Designing an antibody Fv against a LuxR-type helix-turn-helix protein

The target was an HTH LuxR-type domain-containing protein from Actinomycetota, possibly represented here by a single domain. Its site spanned several helices and adjoining loops, mixing charged side chains with nonpolar patches.

Target: MLERGVPHPTSSQRQQEIRKAFDALTPRQREICALISEGLINEEIANQLTVEPASVKRAVTRILATLGLRNRTQIAIGWFKAGM

Starting Fv: VH: EVQLQESGPSLVKPSQTLSLTCSVTGDSITSYSISWIRKFPGNKLEYMGYIAIDGATYYHPSLKSRISITRDTSKNQHYLQLSSVTTEDTATYYCANGDLEYWGEGTLVTVSA VL: DIVLTQSPATLSVTPGDSVSLSCRASQSVKDDLHWYQQKSHESPRLLIKYASELHSGIPSRFSGSGSGTDFTLSINSVETEDFGMYFCQQSFSQTPTFGGGTKLEIK

Folding the sequences together gives this model.
Amino acid sequence: MLERGVPHPTSSQRQQEIRKAFDALTPRQREICALISEGLINEEIANQLTVEPASVKRAVTRILATLGLRNRTQIAIGWFKAGM
Amino acid sequence: EVQLQESGPSLVKPSQTLSLTCSVTGDSITSYSISWIRKFPGNKLEYMGYIAIDGATYYHPSLKSRISITRDTSKNQHYLQLSSVTTEDTATYYCANGDLEYWGEGTLVTVSA
Amino acid sequence: DIVLTQSPATLSVTPGDSVSLSCRASQSVKDDLHWYQQKSHESPRLLIKYASELHSGIPSRFSGSGSGTDFTLSINSVETEDFGMYFCQQSFSQTPTFGGGTKLEIK
């Protein structure tokens, strides 16, 4: 029984599926996704994580490939849709 | 420039908890992501775990029941605790940044009766 | 866990020789394979990241190649300061793992 009147079960299933995709990432990759979702660019992420910008660029490319996404905007959208 | 330095006891008795500190010096920051790695006698390296800049943790599955990684952002310190140690936990322990690009000097911990 | 197998276990050379060290992964790690040097009483030093990218400050005599499961670290004209242990490390899976190491020693 839904106590909060949660809509449509398909919406909840979709959120869980998106969350599972993010849980397949490495802990570092998820950390980078969170920073992307805050609107940081690669240089800013590199500064916060104390790494070279090239390392962040590589990580974003790998994240996109693992999630099957085309660009970092889709990372941010997916992050919010997963309820993270 | 930022530097990482491990500290803690060099000798621990079996069944006790190993406790180490990683101090971040050189800059006033509270958001370092830190990995812990150990090197056993015989040169085998093992990744132990990770704490993200937002405090989220990841632990190697084989250590998950015994390991805790925490931090005190006001002191720029990160902590490793490993409970119920045995002589097989004798190793040199390192902290490093999250991408393992920069490592501390390491500290040898011997577990012996 | 992804197992990284390094060979040879020991490589004895004379300064000036060129050498290659092998790292093989039990499954594809794509290009998420990194190389470290560790000398006695020192912490590991990152040499190569992402299979082939030379880390800042590392001499150009070091290079890396490979992708997927088969990787090579090459040292062109070994210098006396190059002797020590070399480890590969993968960052592809949720649990990073290291190879068993190759000891580079003077002949």

HC and LC mark the binder's heavy and light chains, numbered sequentially; residues without a prefix belong to the target. All structures and binding changes were computed, and none was checked by measurement.

Initially, HC sat against Pro27, Arg28, Glu31 and Leu49, while acidic LC residues paired with Arg58 and Arg62. Each step was applied to the best design so far, the working design, and compared with it.

The first step combined LC Asp31 to Pro with LC Gln94 to His, and predicted binding dropped. LC Asp31 had formed salt bridges with Arg58 and Arg62, and LC Gln94 had hydrogen-bonded to the backbone of Asp23, Ala24 and Leu25. The variant had no reliable pose. Proline's lack of charge was a plausible cause, though either substitution could have contributed.

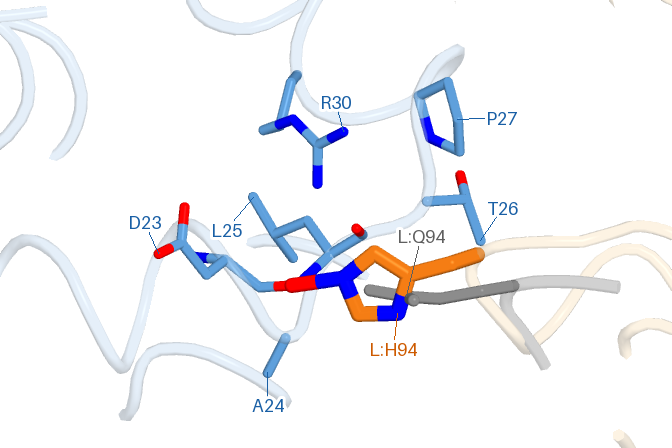
LC Gln94 to His near Asp23, Ala24 and Leu25, with the old side chain gray, the new one orange and target residues blue. These views use one predicted model apiece and draw its polar contacts as dashes; a bond that most other predictions lack is treated as absent in the text.

Under HC Ser31 to Gly and LC Tyr50 to Lys, the modelled interaction was strongly disfavoured. The serine had only grazed Gln48, but the tyrosine had packed against Arg58. No dependable pose emerged. Lysine would replace an aromatic surface with a positive charge beside an arginine, making it the likelier culprit.

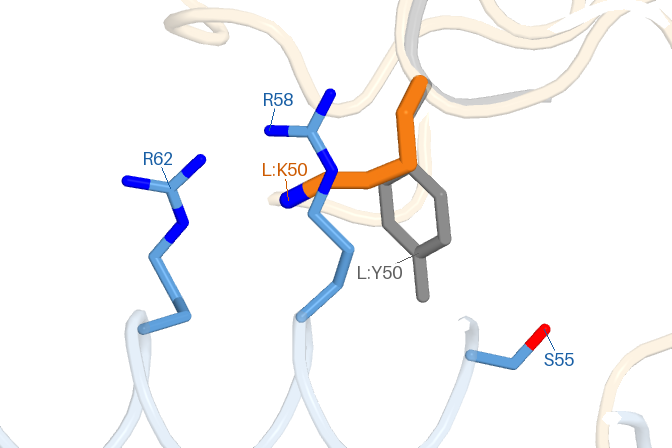
LC Tyr50 to Lys, overlaid on the earlier pose, with Ser55, Arg58 and Arg62.

With HC Tyr50 to Asn and HC Tyr102 to Glu, predicted affinity probably sank below the working design's. HC Tyr50 had rested on Pro27 and hydrogen-bonded to Arg28 and Glu31, whereas HC Tyr102 had just brushed Thr50. The new contacts were uncertain, but asparagine was probably too short to replace both ring and hydroxyl.

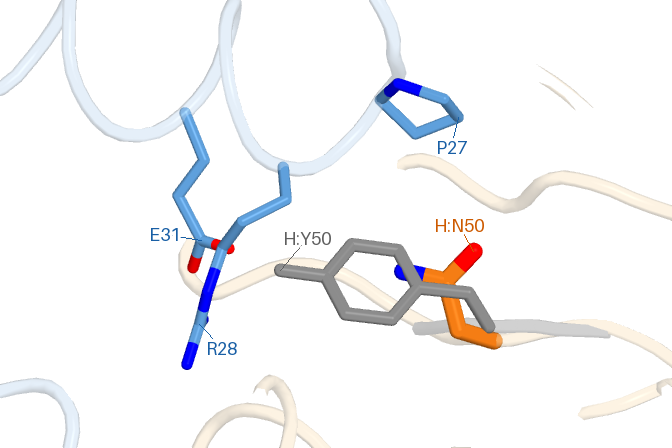
HC Tyr50 to Asn, overlaid on the earlier pose, with Pro27, Arg28 and Glu31.

Given HC Ser31 to Asn and HC Ile53 to Leu, predicted binding stayed about level. The asparagine lost serine's faint contact with Gln48. Leucine kept the backbone hydrogen bond to Glu31 and the packing against Glu31 and Leu49, and also reached Leu35. A similar branched, nonpolar side chain seemed to serve equally well, and the working design was unchanged.

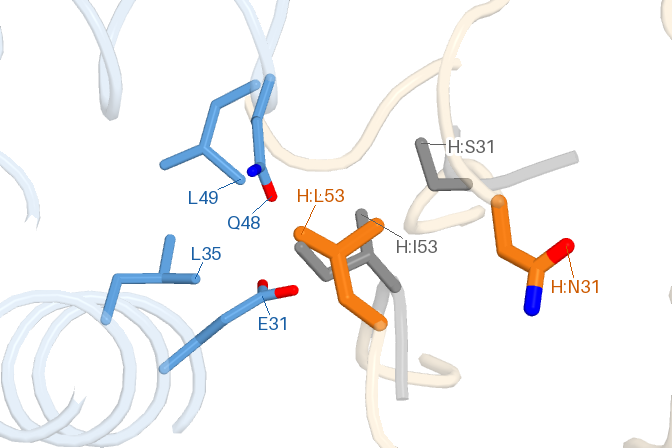
HC Ile53 to Leu and HC Ser31 to Asn, with Glu31, Leu35, Gln48 and Leu49.

Under LC Ser91 to Asp, the interaction was predicted to be disfavoured. The serine had made only marginal contact with Thr26, and the variant could not be placed reliably. An unpaired charge may have been costly here, but the contacts did not explain the result.

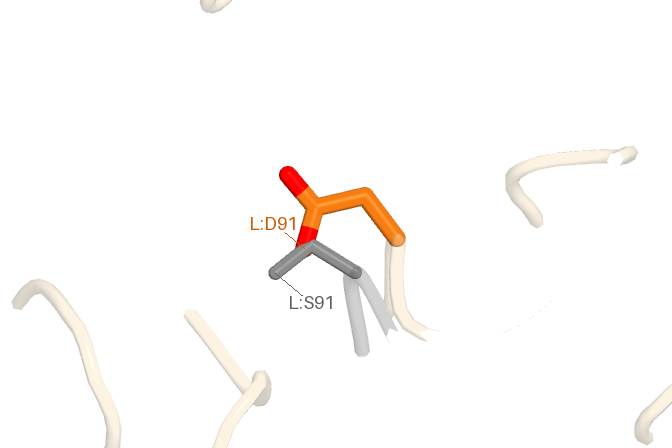
LC Ser91 to Asp, with no target residue close enough to draw.

For LC Asp31 to Glu, computed affinity probably fell below the working design's. Aspartate had bridged to Arg58 and Arg62, while glutamate gave no trustworthy pose. Since this lone substitution preserved the charge, side-chain length apparently mattered too.

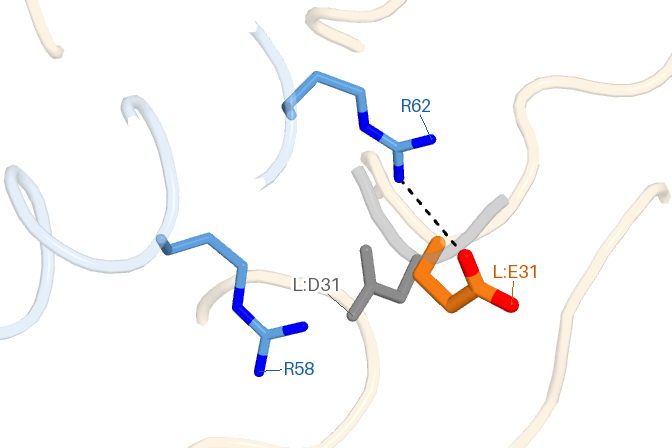
LC Asp31 to Glu, with Arg58 and Arg62.

Given LC Phe92 to Lys and LC Gln94 to Ala, predicted binding rose. The phenylalanine had skimmed Thr26, and lysine lightly touched Ala24, Thr26 and Thr66. Alanine gave up glutamine's hydrogen bonds and packed against Ala24. Elsewhere, HC Ser33 gained a hydrogen bond to Glu31 and LC Tyr50 packed against Arg62. HC Asp99 left Val51, and LC Lys30 left Arg62, removing a like-charge contact. This resettling may have explained the gain, though neither substitution could be credited alone. Both entered the working design.

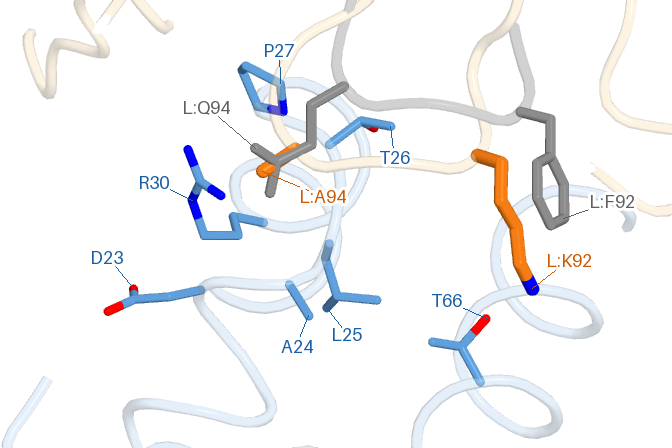
LC Gln94 to Ala and LC Phe92 to Lys, with Asp23, Ala24, Leu25, Thr26 and Thr66.

Under HC Ala56 to Leu, the computed interaction was heavily disfavoured. The alanine had no consistent target contact, and the variant's placement was uncertain. The contacts offered no explanation, although extra bulk might have disturbed CDR-H2.

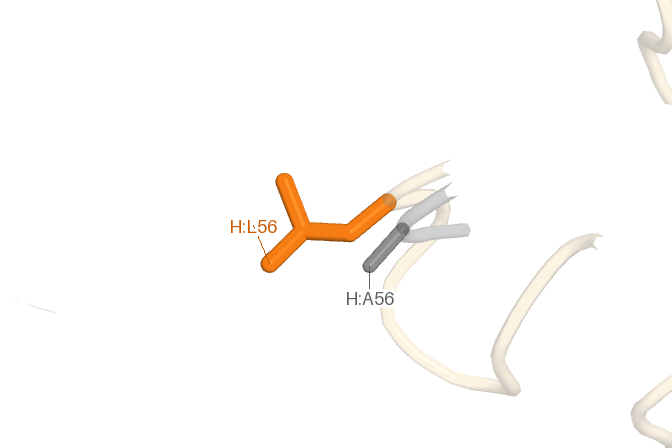
HC Ala56 to Leu, with no target residue within drawing range.

With LC Pro96 to Leu, predicted affinity probably rose above the working design's. Proline had only brushed Pro27, whereas leucine packed against Thr26, although HC Tyr50 lost packing against Arg28. The longer nonpolar side chain likely filled space beside the target loop. This substitution was carried forward.

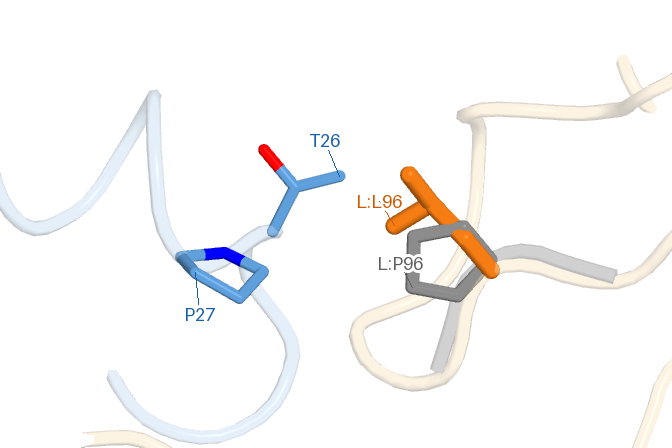
LC Pro96 to Leu, with Thr26 and Pro27.

Given HC Ile53 to Met and LC Tyr50 to Glu, predicted binding dropped sharply. The isoleucine had by then nestled against Leu35, Gln48 and Leu49, and the tyrosine against Arg58 and Arg62. No reliable pose remained. Glutamate's complementary charge may not have replaced the ring's broad surface, or flexible methionine may have fitted poorly.

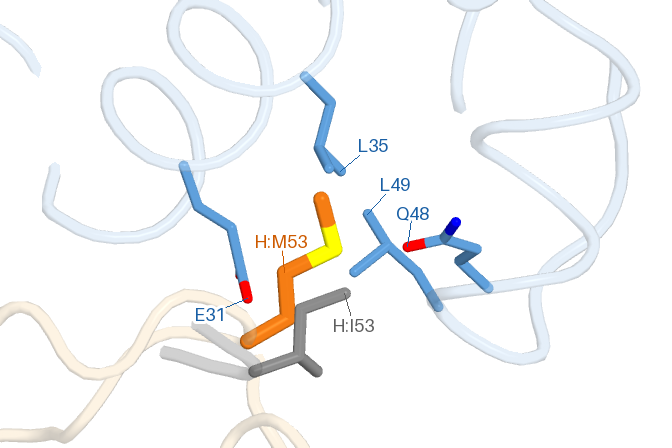
HC Ile53 to Met, overlaid on the earlier pose, with Glu31, Leu35, Gln48 and Leu49.

Under HC Thr30 to Ser and LC Asp32 to Asn, the modelled interaction was strongly disfavoured. The threonine had scarcely reached Gln48, while the aspartate had packed against Arg62 and formed a salt bridge with it. The variant's contacts were unresolved. Asparagine keeps the shape but removes the charge, so losing the bridge was the likelier cause.

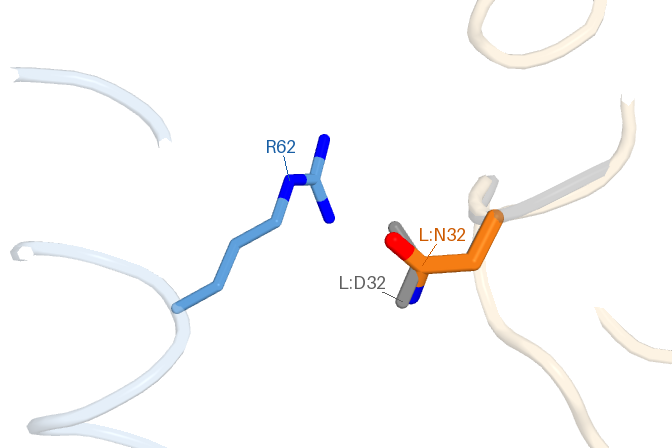
LC Asp32 to Asn, overlaid on the earlier pose, with Arg62.

For LC Asp31 to Tyr with LC Tyr50 to Asp, predicted affinity probably sank far below the working design's. The original residues had supplied a salt bridge to Arg62 and packing against both Arg58 and Arg62, respectively. The swap left no credible pose, suggesting that acid and ring were not interchangeable.

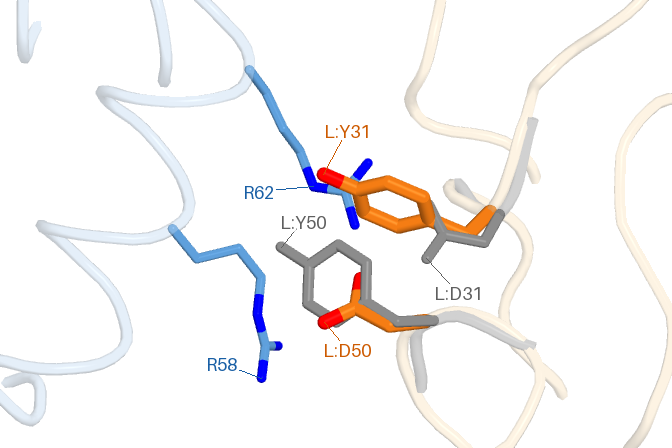
LC Tyr50 to Asp and LC Asp31 to Tyr, overlaid on the earlier pose, with Arg58 and Arg62.

Given HC Ile29 to His, computed binding fell steeply. The isoleucine had no lasting target contact and the variant had no settled pose, so the contacts gave no reason. This position often anchors CDR-H1 in the antibody core, which a polar ring might have disrupted.

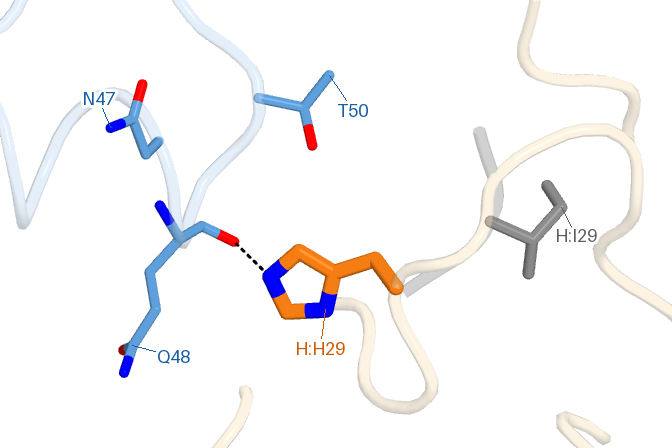
HC Ile29 to His, with Asn47, Gln48 and Thr50.

Under HC Ile53 to Glu and LC Glu53 to Asp, the predicted interaction was greatly disfavoured. The isoleucine had covered Leu35 and Leu49, and LC Glu53 had formed a salt bridge with Arg58. The variant could not be positioned with confidence. An acid on a nonpolar patch beside Glu31 was probably unwelcome, and the shorter aspartate may have fallen short of Arg58.

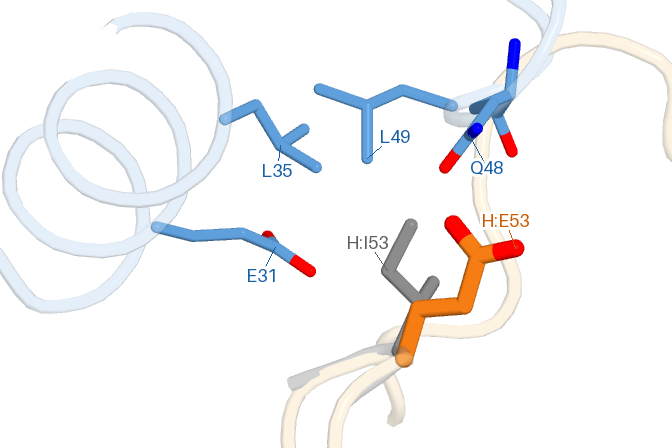
HC Ile53 to Glu, overlaid on the earlier pose, with Glu31, Leu35, Gln48 and Leu49.

With HC Asp54 to Thr and HC Leu100 to Ile, modelled affinity probably rose above the working design's. The aspartate had grazed Ala34, and threonine lightly touched Leu35 and Glu38. Neither residue at HC 100 made steady target contact, while HC Tyr50 regained packing against Arg28. Removing an acid near Glu38 may have eased repulsion, but the two effects were not separated. Both substitutions were kept.

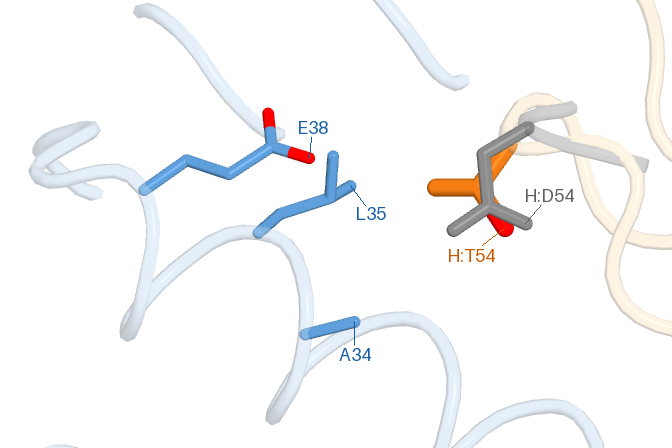
HC Asp54 to Thr, with Ala34, Leu35 and Glu38.

Given HC Ser33 to Leu, predicted binding dropped sharply. Serine had hydrogen-bonded to Arg28 and Glu31, and leucine yielded no dependable pose. Its side chain cannot make those bonds and probably crowded the charged pair.

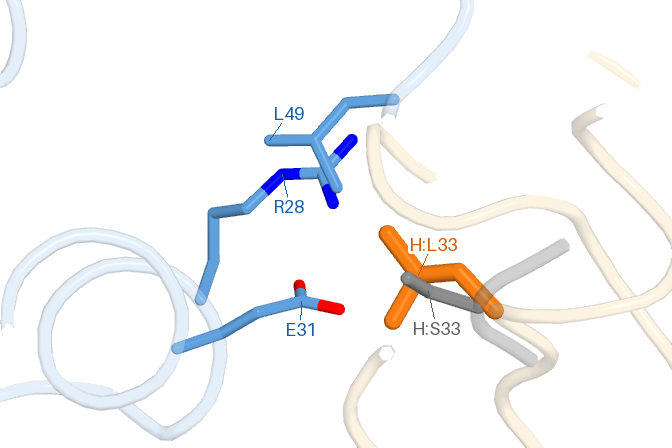
HC Ser33 to Leu, overlaid on the earlier pose, with Arg28, Glu31 and Leu49.

Under HC Ile53 to His and LC Ala94 to Ile, the computed interaction was strongly disfavoured. HC Ile53 had packed against Leu35, Gln48 and Leu49. LC Ala94 had lain against Ala24, their backbones hydrogen-bonded. The variant's pose was uncertain. Histidine may have been too polar for the leucine patch, or isoleucine too bulky for the close approach to Ala24.

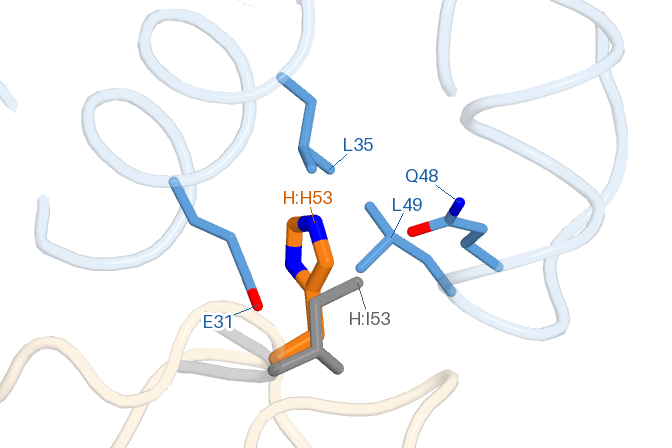
HC Ile53 to His, overlaid on the earlier pose, with Glu31, Leu35, Gln48 and Leu49.

For HC Ala52 to Leu with HC Ile53 to Asn, predicted affinity probably fell far below the working design's. The alanine had packed against Glu31, and the isoleucine had hydrogen-bonded to it through the backbone while covering the leucine patch. No reliable pose was found. Crowding at HC 52, lost nonpolar packing at HC 53, or both could have been responsible.

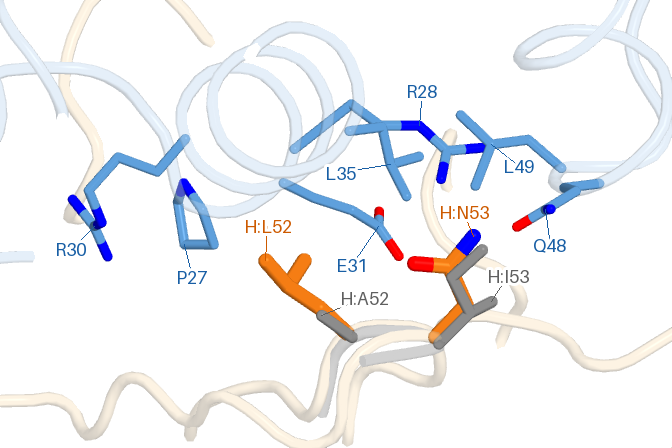
HC Ile53 to Asn and HC Ala52 to Leu, overlaid on the earlier pose, with Arg28, Glu31, Leu35 and Leu49.

The best design carried HC Asp54 to Thr, HC Leu100 to Ile, LC Phe92 to Lys, LC Gln94 to Ala and LC Pro96 to Leu. It was predicted to bind far better than the start, with a confidently modelled interface.

Final Fv: VH: EVQLQESGPSLVKPSQTLSLTCSVTGDSITSYSISWIRKFPGNKLEYMGYIAITGATYYHPSLKSRISITRDTSKNQHYLQLSSVTTEDTATYYCANGDIEYWGEGTLVTVSA VL: DIVLTQSPATLSVTPGDSVSLSCRASQSVKDDLHWYQQKSHESPRLLIKYASELHSGIPSRFSGSGSGTDFTLSINSVETEDFGMYFCQQSKSATLTFGGGTKLEIK

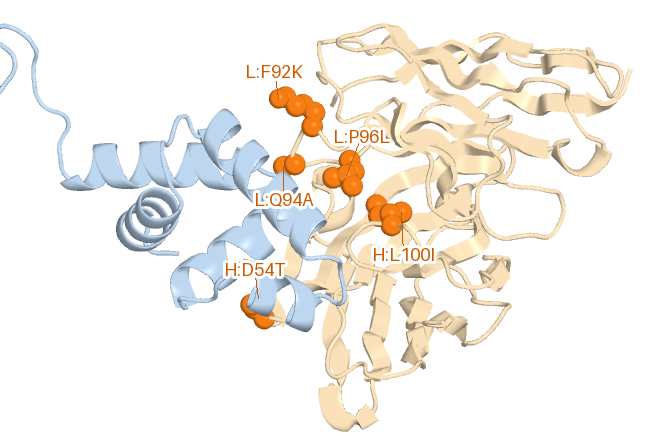
The whole final complex, with the target pale blue, the binder pale orange and side chains differing from the start as orange spheres.

Around Pro27, Arg28 and Glu31, the predictions favoured a small hydroxyl at HC 33 and a hydrogen-bonding tyrosine at HC 50, supported by HC Ala52, HC Tyr58 and the HC Asp99 salt bridge. The Leu35 and Leu49 patch suited isoleucine or leucine at HC 53, with neutral threonine next door. Arg58 and Arg62 suited aspartates at LC 31 and 32, glutamate at LC 53 and an aromatic ring at LC 50. Ala24 and Thr26 suited a small residue at LC 94 and leucine at LC 96.

The predictions argued against resizing or removing those LC acids, replacing the position 50 tyrosines with charged or small polar residues, and putting polar side chains at HC 53, though much of that evidence came from paired substitutions. Single substitutions also warned against bulk at HC 33 or HC 56, an acid at LC 91 and a polar ring at HC 29.